Client: The target is a YopX protein domain-containing protein from Bacilli: MVIVKKVNWIDEDSGEADVLLFDGMYSIESFCSDCNISEGDVFLDTLYGFNVRDIVKSFNKEYEIGKENNGYHIQGQLVDKERKILQIGGFKIDLSEGDIPKDIKQNDYIEVDISRVDIY

The starting nanobody, numbered sequentially, is: QLQLVESGGGLVQPGGSLRLSCEASGFTFSEYDDYWYRQAPGKQRELVAFINTGGVATYADSVKGRFTISRDNAKNTVYLQMNSLRPEDTAIYYCAKDPAFSVIVPPYWGKGTPVTVSS

This is the structural model for those sequences.
């Protein structure tokens, strides 16, 4: 399960917040506009990857998240190639902005760089 | 330092119930989130139940409606009431705590208590 662990308001008037999501092992900080999410909620939605870059096939069949100065480096499983859905732990991330190399197939593990993760 | 000790695990038949306890000892730090995790053989550790400092409880879909997390601050104890137990609930159960403002995996863990659901 994925829980809403913390909501840090950037601008309450615009409803903009940084939301800390936690699946019991991995954490992702996500940007939320018009945010109506509360701490303790179960999060069920697919996240959106903003500025998706450098998708490559991974030789490891493991999950990994590294936070960097300008986003995330993520290793996970491409669970839906057609819709470009990456699974990392309990999280699903839409990679529609990115280009998936032709050597990558359904259920392959991949690495990707994402500048920001968003909640629609 | 804070120490966490789980108890209440054991062998139970399917459909049975168990109540796990997690007793905390150490310095009085007043604001913690509380967690129950489980790990079945050959599987990754998974979050089962969470209760925040405000008392809002959250459960994995696999246990919702069967498990209840609760907290007794006077006894420094967190409970997991497990009803309608199934063979797939067989695991080592761990309690965990983190400070309410933590952004990482909980730093404080118990040693675990084994639960076996078998006929």
């Amino acid at each position: 399960m994925v829980i809403v662990k913390k909501v840090n308001w950037i601008d309450e008037d615009s409803g903009e917040a940084d939301v800390l999501l936690f699946d019991g092992m991995y954490s992702i900080e996500s940007f939320c506009s018009d945010c109506n999410i509360s701490e303790g909620d179960v999060f069920l939605d697919t996240l959106y990857g903003f500025n998706v870059r450098d998708i490559v096939k991974s030789f490891n069949k493991e999950y990994e998240i590294g936070k960097e100065n300008n986003g995330y480096h993520i290793q996970g499983q491409l669970v839906d190639k057609e819709r470009k859905i990456l699974q990392i732990g309990g999280f699903k991330i839409d990679l529609s902005e990115g280009d998936i190399p032709k050597d990558i197939k359904q259920n392959d593990y991949i690495e990707v760089d994402i500048s920001r993760v968003d909640i629609y | 330092q804070l120490q966490l000790v789980e108890s209440g695990g054991g062998l139970v038949q399917p459909g049975g119930s168990l109540r796990l306890s997690c007793e905390a000892s150490g310095f009085t730090f007043s604001e913690y989130d509380d967690y129950w995790y489980r790990q079945a053989p050959g599987k990754q550790r998974e979050l089962v139940a969470f209760i925040n400092t405000g008392g809002v409880a959250t459960y994995a879909d696999s246990v919702k409606g069967r498990f209840t997390i609760s907290r007794d601050n006077a006894k420094n104890t967190v409970y997991l009431q497990m009803n309608s137990l199934r063979p797939e609930d067989t695991a080592i159960y761990y309690c965990a705590k983190d400070p309410a403002f933590s952004v990482i995996v909980p730093p404080y863990w118990g040693k675990g208590t084994p639960v076996t659901v078998s006929s």

Consultant: All structures and binding outcomes here are computed, not measured.

Client: Compare the start with a nanobody carrying serine 102 to aspartate, valine 105 to methionine and proline 107 to leucine. Which is predicted to bind more tightly?

Consultant: The new design, by a large predicted margin, so all three carry forward. Position 102 loses its backbone hydrogen bond to target Lys5, but binder Asp33 gains a salt bridge to that lysine and binder Ile104 rests against it. The benefit may be indirect, since the new side chains hardly touch the target.

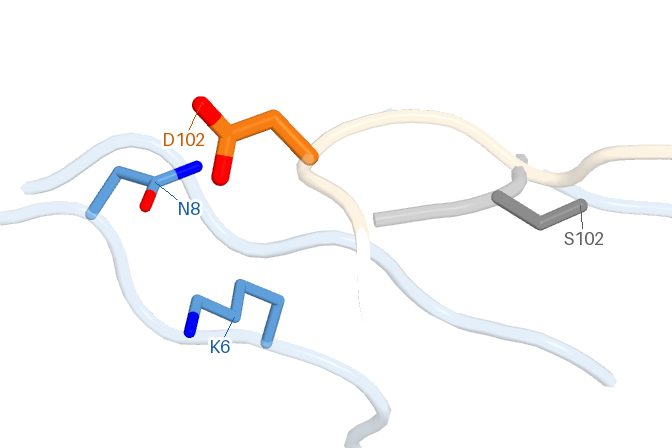
Serine 102 to aspartate near target Lys6 and Asn8, with the old side chain gray, the new orange and target residues blue. Throughout, dashed lines are the polar contacts of just the one model drawn; the description keeps to bonds found in a majority of the models.

Client: Do aspartate 33 to glutamate, asparagine 52 to aspartate and aspartate 102 to glutamate improve modelled binding?

Consultant: No, predicted binding is far worse, with no reliable pose to interpret. Lengthening residue 33 might disturb its salt bridge to target Lys5, and an acid at 52 might repel target Glu39.

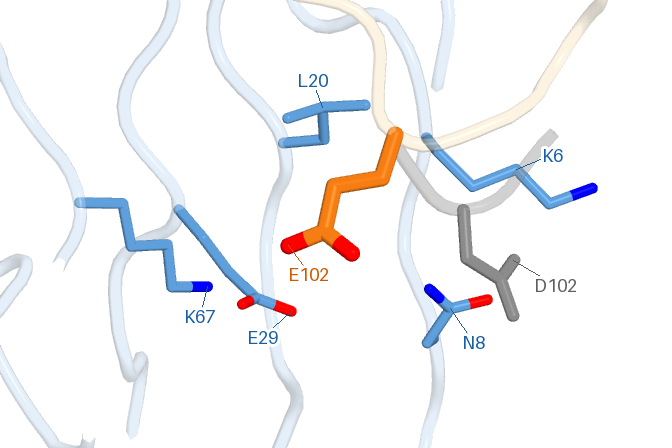
Aspartate 102 to glutamate, overlaid on the earlier pose, near target Lys6, Asn8 and Leu20.

Client: Explain what threonine 58 to leucine, tyrosine 59 to aspartate and aspartate 98 to glutamine do.

Consultant: They greatly impair predicted binding. Position 98 trades its salt bridge with target Lys5 for a hydrogen bond, probably a weaker hold. Position 58 also loses target Met1 and its hydrogen bond to the target's Gly40 backbone.

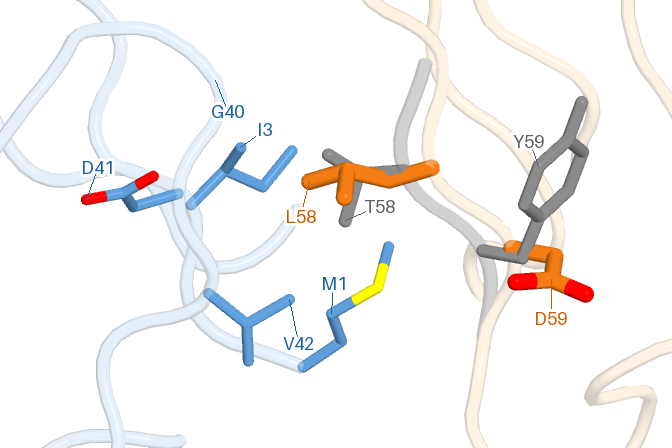
Threonine 58 to leucine and tyrosine 59 to aspartate, near target Met1, Ile3 and Gly40.

Client: Claim: glycine 54 to alanine, valine 56 to threonine, threonine 58 to proline and methionine 105 to valine improve on the best design so far. Agree or disagree?

Consultant: Agree, modelled binding is better, and all four are kept. Binder Pro58 holds target Ile3 but gives up threonine's other contacts, while binder Val103 regains target Leu20. Proline may stiffen the backbone, but the contacts don't clearly explain the gain.

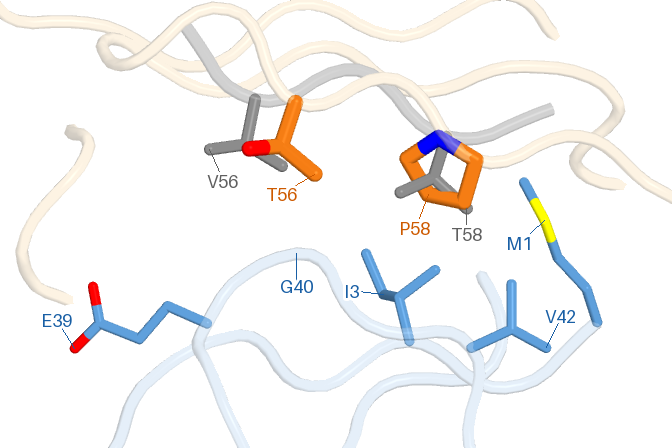
Threonine 58 to proline and valine 56 to threonine, near target Ile3 and Gly40.

Client: What verdict would you give proline 58 to threonine with valine 103 to threonine?

Consultant: Unfavourable; predicted binding falls, although position 58 recovers its hydrogen bond to target Gly40. Position 103 keeps target Leu20 but loses Lys5 and Phe22, suggesting that a polar group suits this greasy surface poorly.

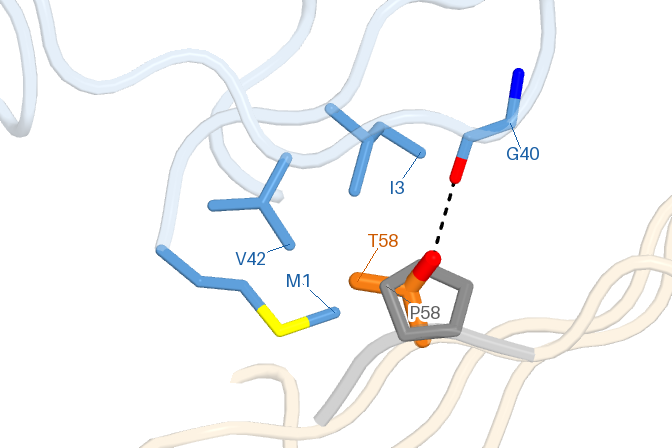
Proline 58 to threonine, near target Met1, Ile3, Gly40 and Val42.

Client: Can phenylalanine 50 to leucine, tyrosine 59 to asparagine and aspartate 98 to tyrosine be considered beneficial?

Consultant: No, they are predicted to be detrimental. The pose shifts, and position 98 leans on target Phe22 instead of pairing with Lys5. Binder residues 35 and 50 also let go of that lysine, which plausibly adds to the cost.

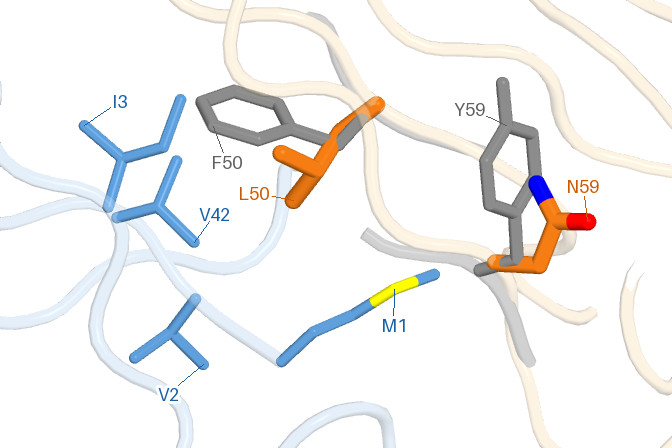
Phenylalanine 50 to leucine and tyrosine 59 to asparagine, near target Met1, Val2 and Ile3.

Client: Which is expected to bind more tightly: the best design so far, or one with tyrosine 35 to phenylalanine, phenylalanine 50 to tyrosine, asparagine 52 to proline and leucine 107 to aspartate?

Consultant: The best design so far, by a wide computed margin. Position 35 loses the hydroxyl that bonds to target Lys5, while 50 adds one near hydrophobic target Ile3. Without a trustworthy pose, the cause stays uncertain.

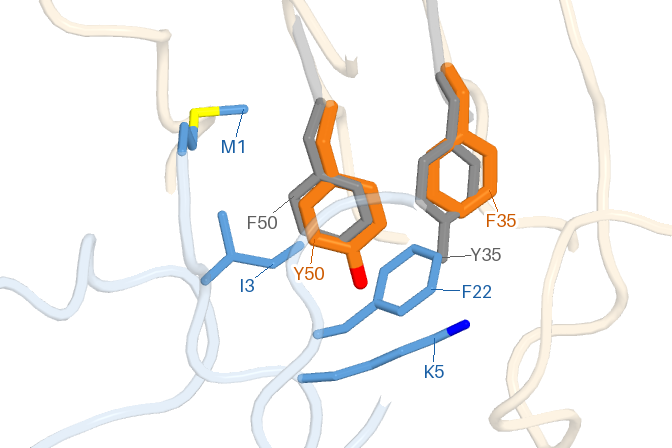
Phenylalanine 50 to tyrosine and tyrosine 35 to phenylalanine, near target Ile3, Lys5 and Phe22.

Client: Do valine 103 to phenylalanine and proline 106 to isoleucine improve computed binding?

Consultant: Yes, predicted binding rises, and both carry forward. Where valine touches target Lys5, Leu20 and Phe22, the ring spreads across Lys6, Asn8, Asp18, Val19, Leu20 and Glu29. Covering these strands probably outweighs binder Tyr35's lost hydrogen bond, though binder Ile106, with no steady contact, could help indirectly.

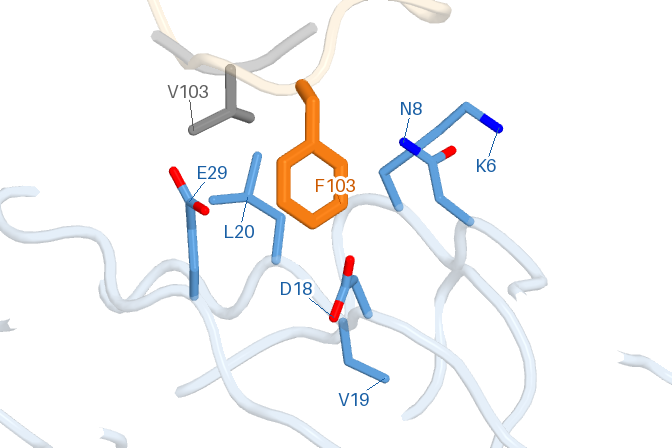
Valine 103 to phenylalanine, near target Lys6, Asn8, Leu20 and Glu29.

Client: Explain the effect of proline 58 to alanine, proline 99 to threonine and phenylalanine 103 to alanine.

Consultant: They weaken modelled binding. Binder Ala103 only grazes target Leu20, position 58 loosens from target Met1 and Ile3, and 99 loses its backbone hydrogen bond to target Lys5. Any of these losses could matter.

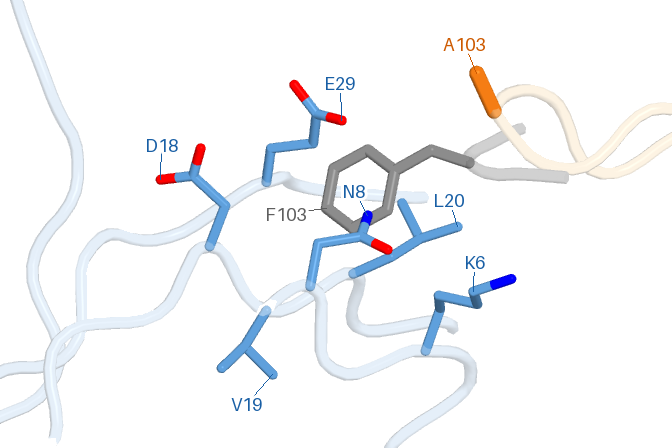
Phenylalanine 103 to alanine, near target Asn8 and Leu20.

Client: Claim: alanine 54 to glycine, proline 58 to threonine, phenylalanine 101 to tyrosine and phenylalanine 103 to valine are predicted to make a better binder. Agree?

Consultant: Disagree; it is expected to bind worse. Either ring at 101 merely brushes target Lys6. Valine at 103 scarcely reaches target Leu20, so lost coverage is a likelier cause.

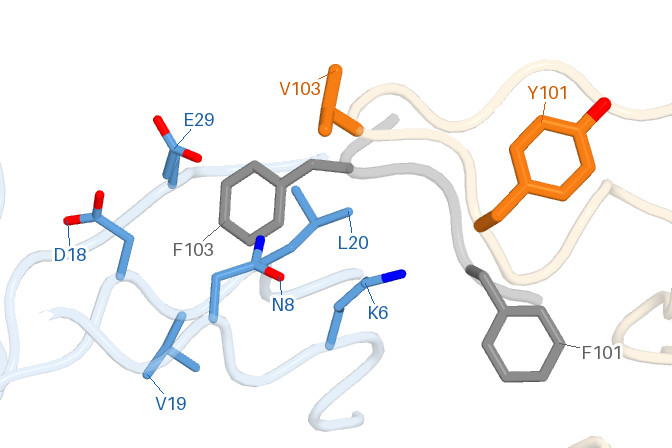
Phenylalanine 103 to valine and phenylalanine 101 to tyrosine, near target Lys6 and Leu20.

Client: Your verdict on asparagine 52 to leucine with threonine 53 to isoleucine?

Consultant: Very unfavourable; predicted binding drops sharply. Asparagine only skims target Glu39 and Gly40, whereas leucine presses against Glu39, perhaps shielding its charge from water without offering a partner. Position 53 makes no lasting contact either way.

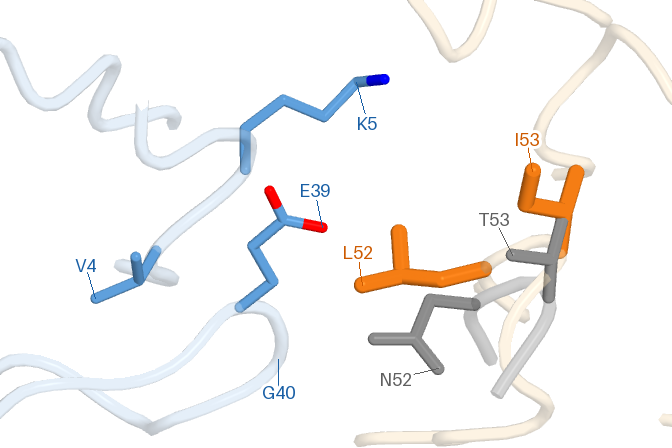
Asparagine 52 to leucine and threonine 53 to isoleucine, near target Glu39 and Gly40.

Client: Are phenylalanine 103 to aspartate and valine 105 to glutamine beneficial?

Consultant: No, their predicted effect is detrimental. Position 105 still touches target Lys5 and Phe22. Binder Asp103 forms a salt bridge with target Lys6, which apparently cannot replace the ring's broad packing.

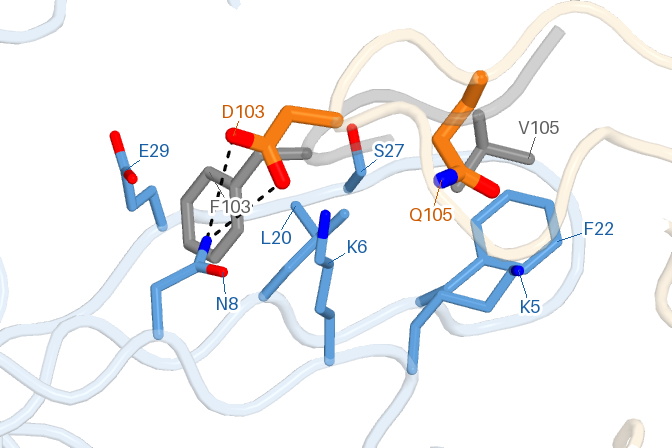
Phenylalanine 103 to aspartate and valine 105 to glutamine, near target Lys5, Lys6 and Phe22.

Client: Compare the best design so far with one carrying tyrosine 59 to leucine, aspartate 98 to glutamate and aspartate 102 to glycine. Which is modelled to bind more tightly?

Consultant: The best design so far has the stronger predicted binding. Glutamate preserves the salt bridge to target Lys5, and positions 59 and 102 touch the target only lightly before and after, so the contacts leave this loss largely unexplained.

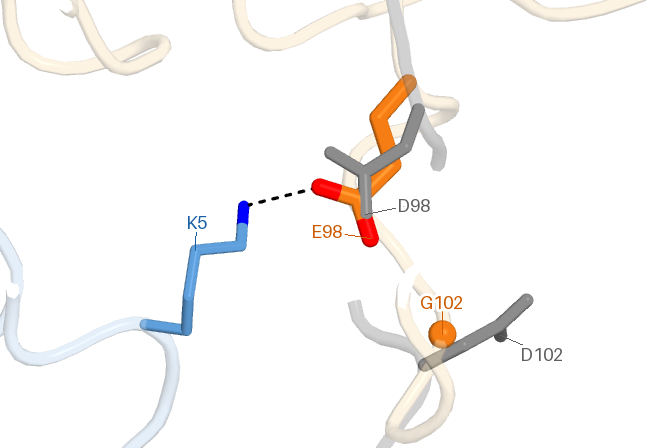
Aspartate 98 to glutamate and aspartate 102 to glycine, with target Lys5.

Client: Do alanine 57 to threonine, phenylalanine 101 to leucine and phenylalanine 103 to threonine help?

Consultant: No, computed binding is worse. Binder Thr103 just reaches target Leu20 and Glu29, and a new backbone hydrogen bond from binder Asp102 to target Asn8 seems insufficient compensation for the missing ring.

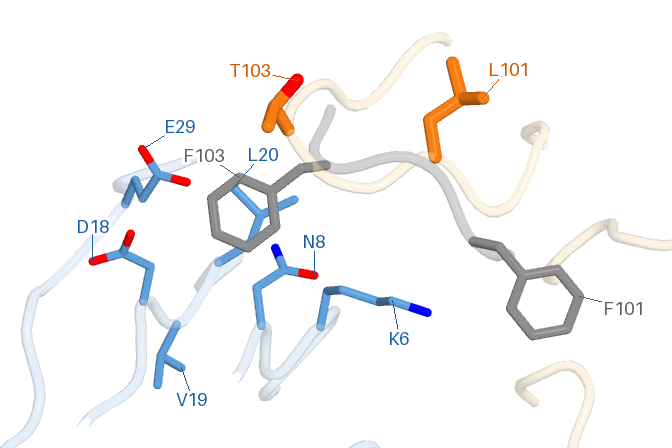
Phenylalanine 103 to threonine and phenylalanine 101 to leucine, near target Leu20 and Glu29.

Client: Explain what threonine 56 to isoleucine, proline 58 to threonine, alanine 100 to proline and phenylalanine 103 to valine do.

Consultant: They severely impair predicted binding. Position 103 again loses its broad footprint, and 58 leaves target Ile3. Proline at 100 might also strain the CDR3 loop, but these effects cannot be separated.

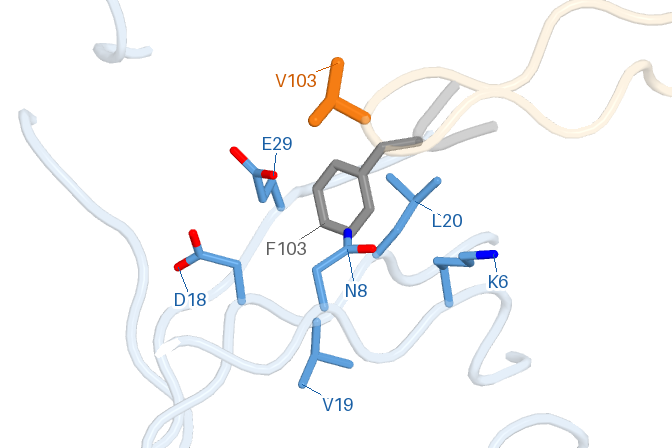
Phenylalanine 103 to valine, near target Leu20 and Glu29.

Client: Claim: alanine 57 to threonine with phenylalanine 103 to glycine improves predicted binding. Agree?

Consultant: Disagree; this design is modelled to bind worse. Position 57 still has no stable contact, while glycine at 103 leaves only a faint touch on target Leu20, probably exposing the surface the ring covers.

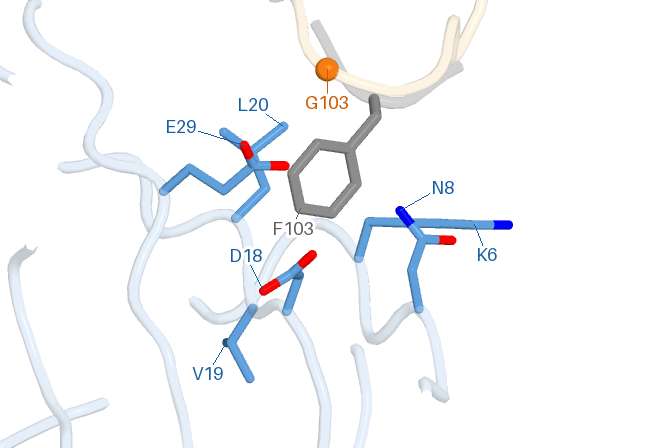
Phenylalanine 103 to glycine, near target Lys6, Asn8 and Leu20.

Client: Which design is best overall?

Consultant: The one that introduces Phe103 and Ile106, retaining Ala54, Thr56, Pro58, Asp102 and Leu107. Its interface is confidently modelled, and it is predicted to bind far better than the start: QLQLVESGGGLVQPGGSLRLSCEASGFTFSEYDDYWYRQAPGKQRELVAFINTAGTAPYADSVKGRFTISRDNAKNTVYLQMNSLRPEDTAIYYCAKDPAFDFIVILYWGKGTPVTVSS

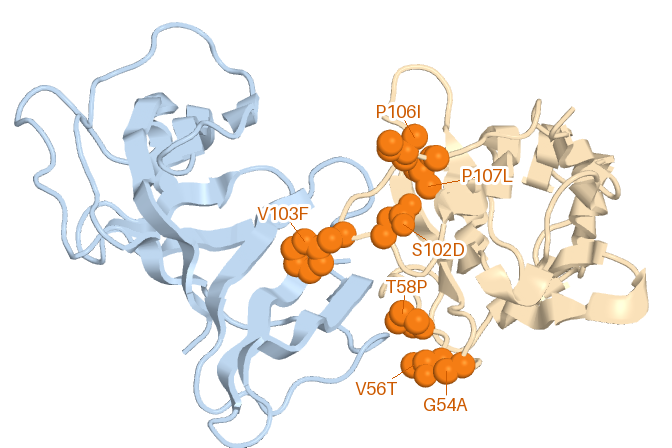
The final complex, target pale blue and binder pale orange, with side chains that differ from the start as orange spheres.

Client: What does this target want from a binder?

Consultant: The predictions favour surrounding target Lys5 with binder aspartates at 33 and 98 and the backbone of Pro99, and laying phenylalanine at 103 across the strands around target Leu20. Binder Leu47, Phe50 and Pro58 give hydrophobic cover to the target's Met1 and Ile3 patch. Binder Tyr35 and Val105 meet target Phe22, and binder Tyr37 bonds to the target's Gly24 backbone.

They disfavour small or polar residues at 103, replacing aspartate at 98 even with glutamate, and acidic or nonpolar replacements for binder Asn52 beside target Glu39. Because the substitutions come in groups, each preference remains an inference.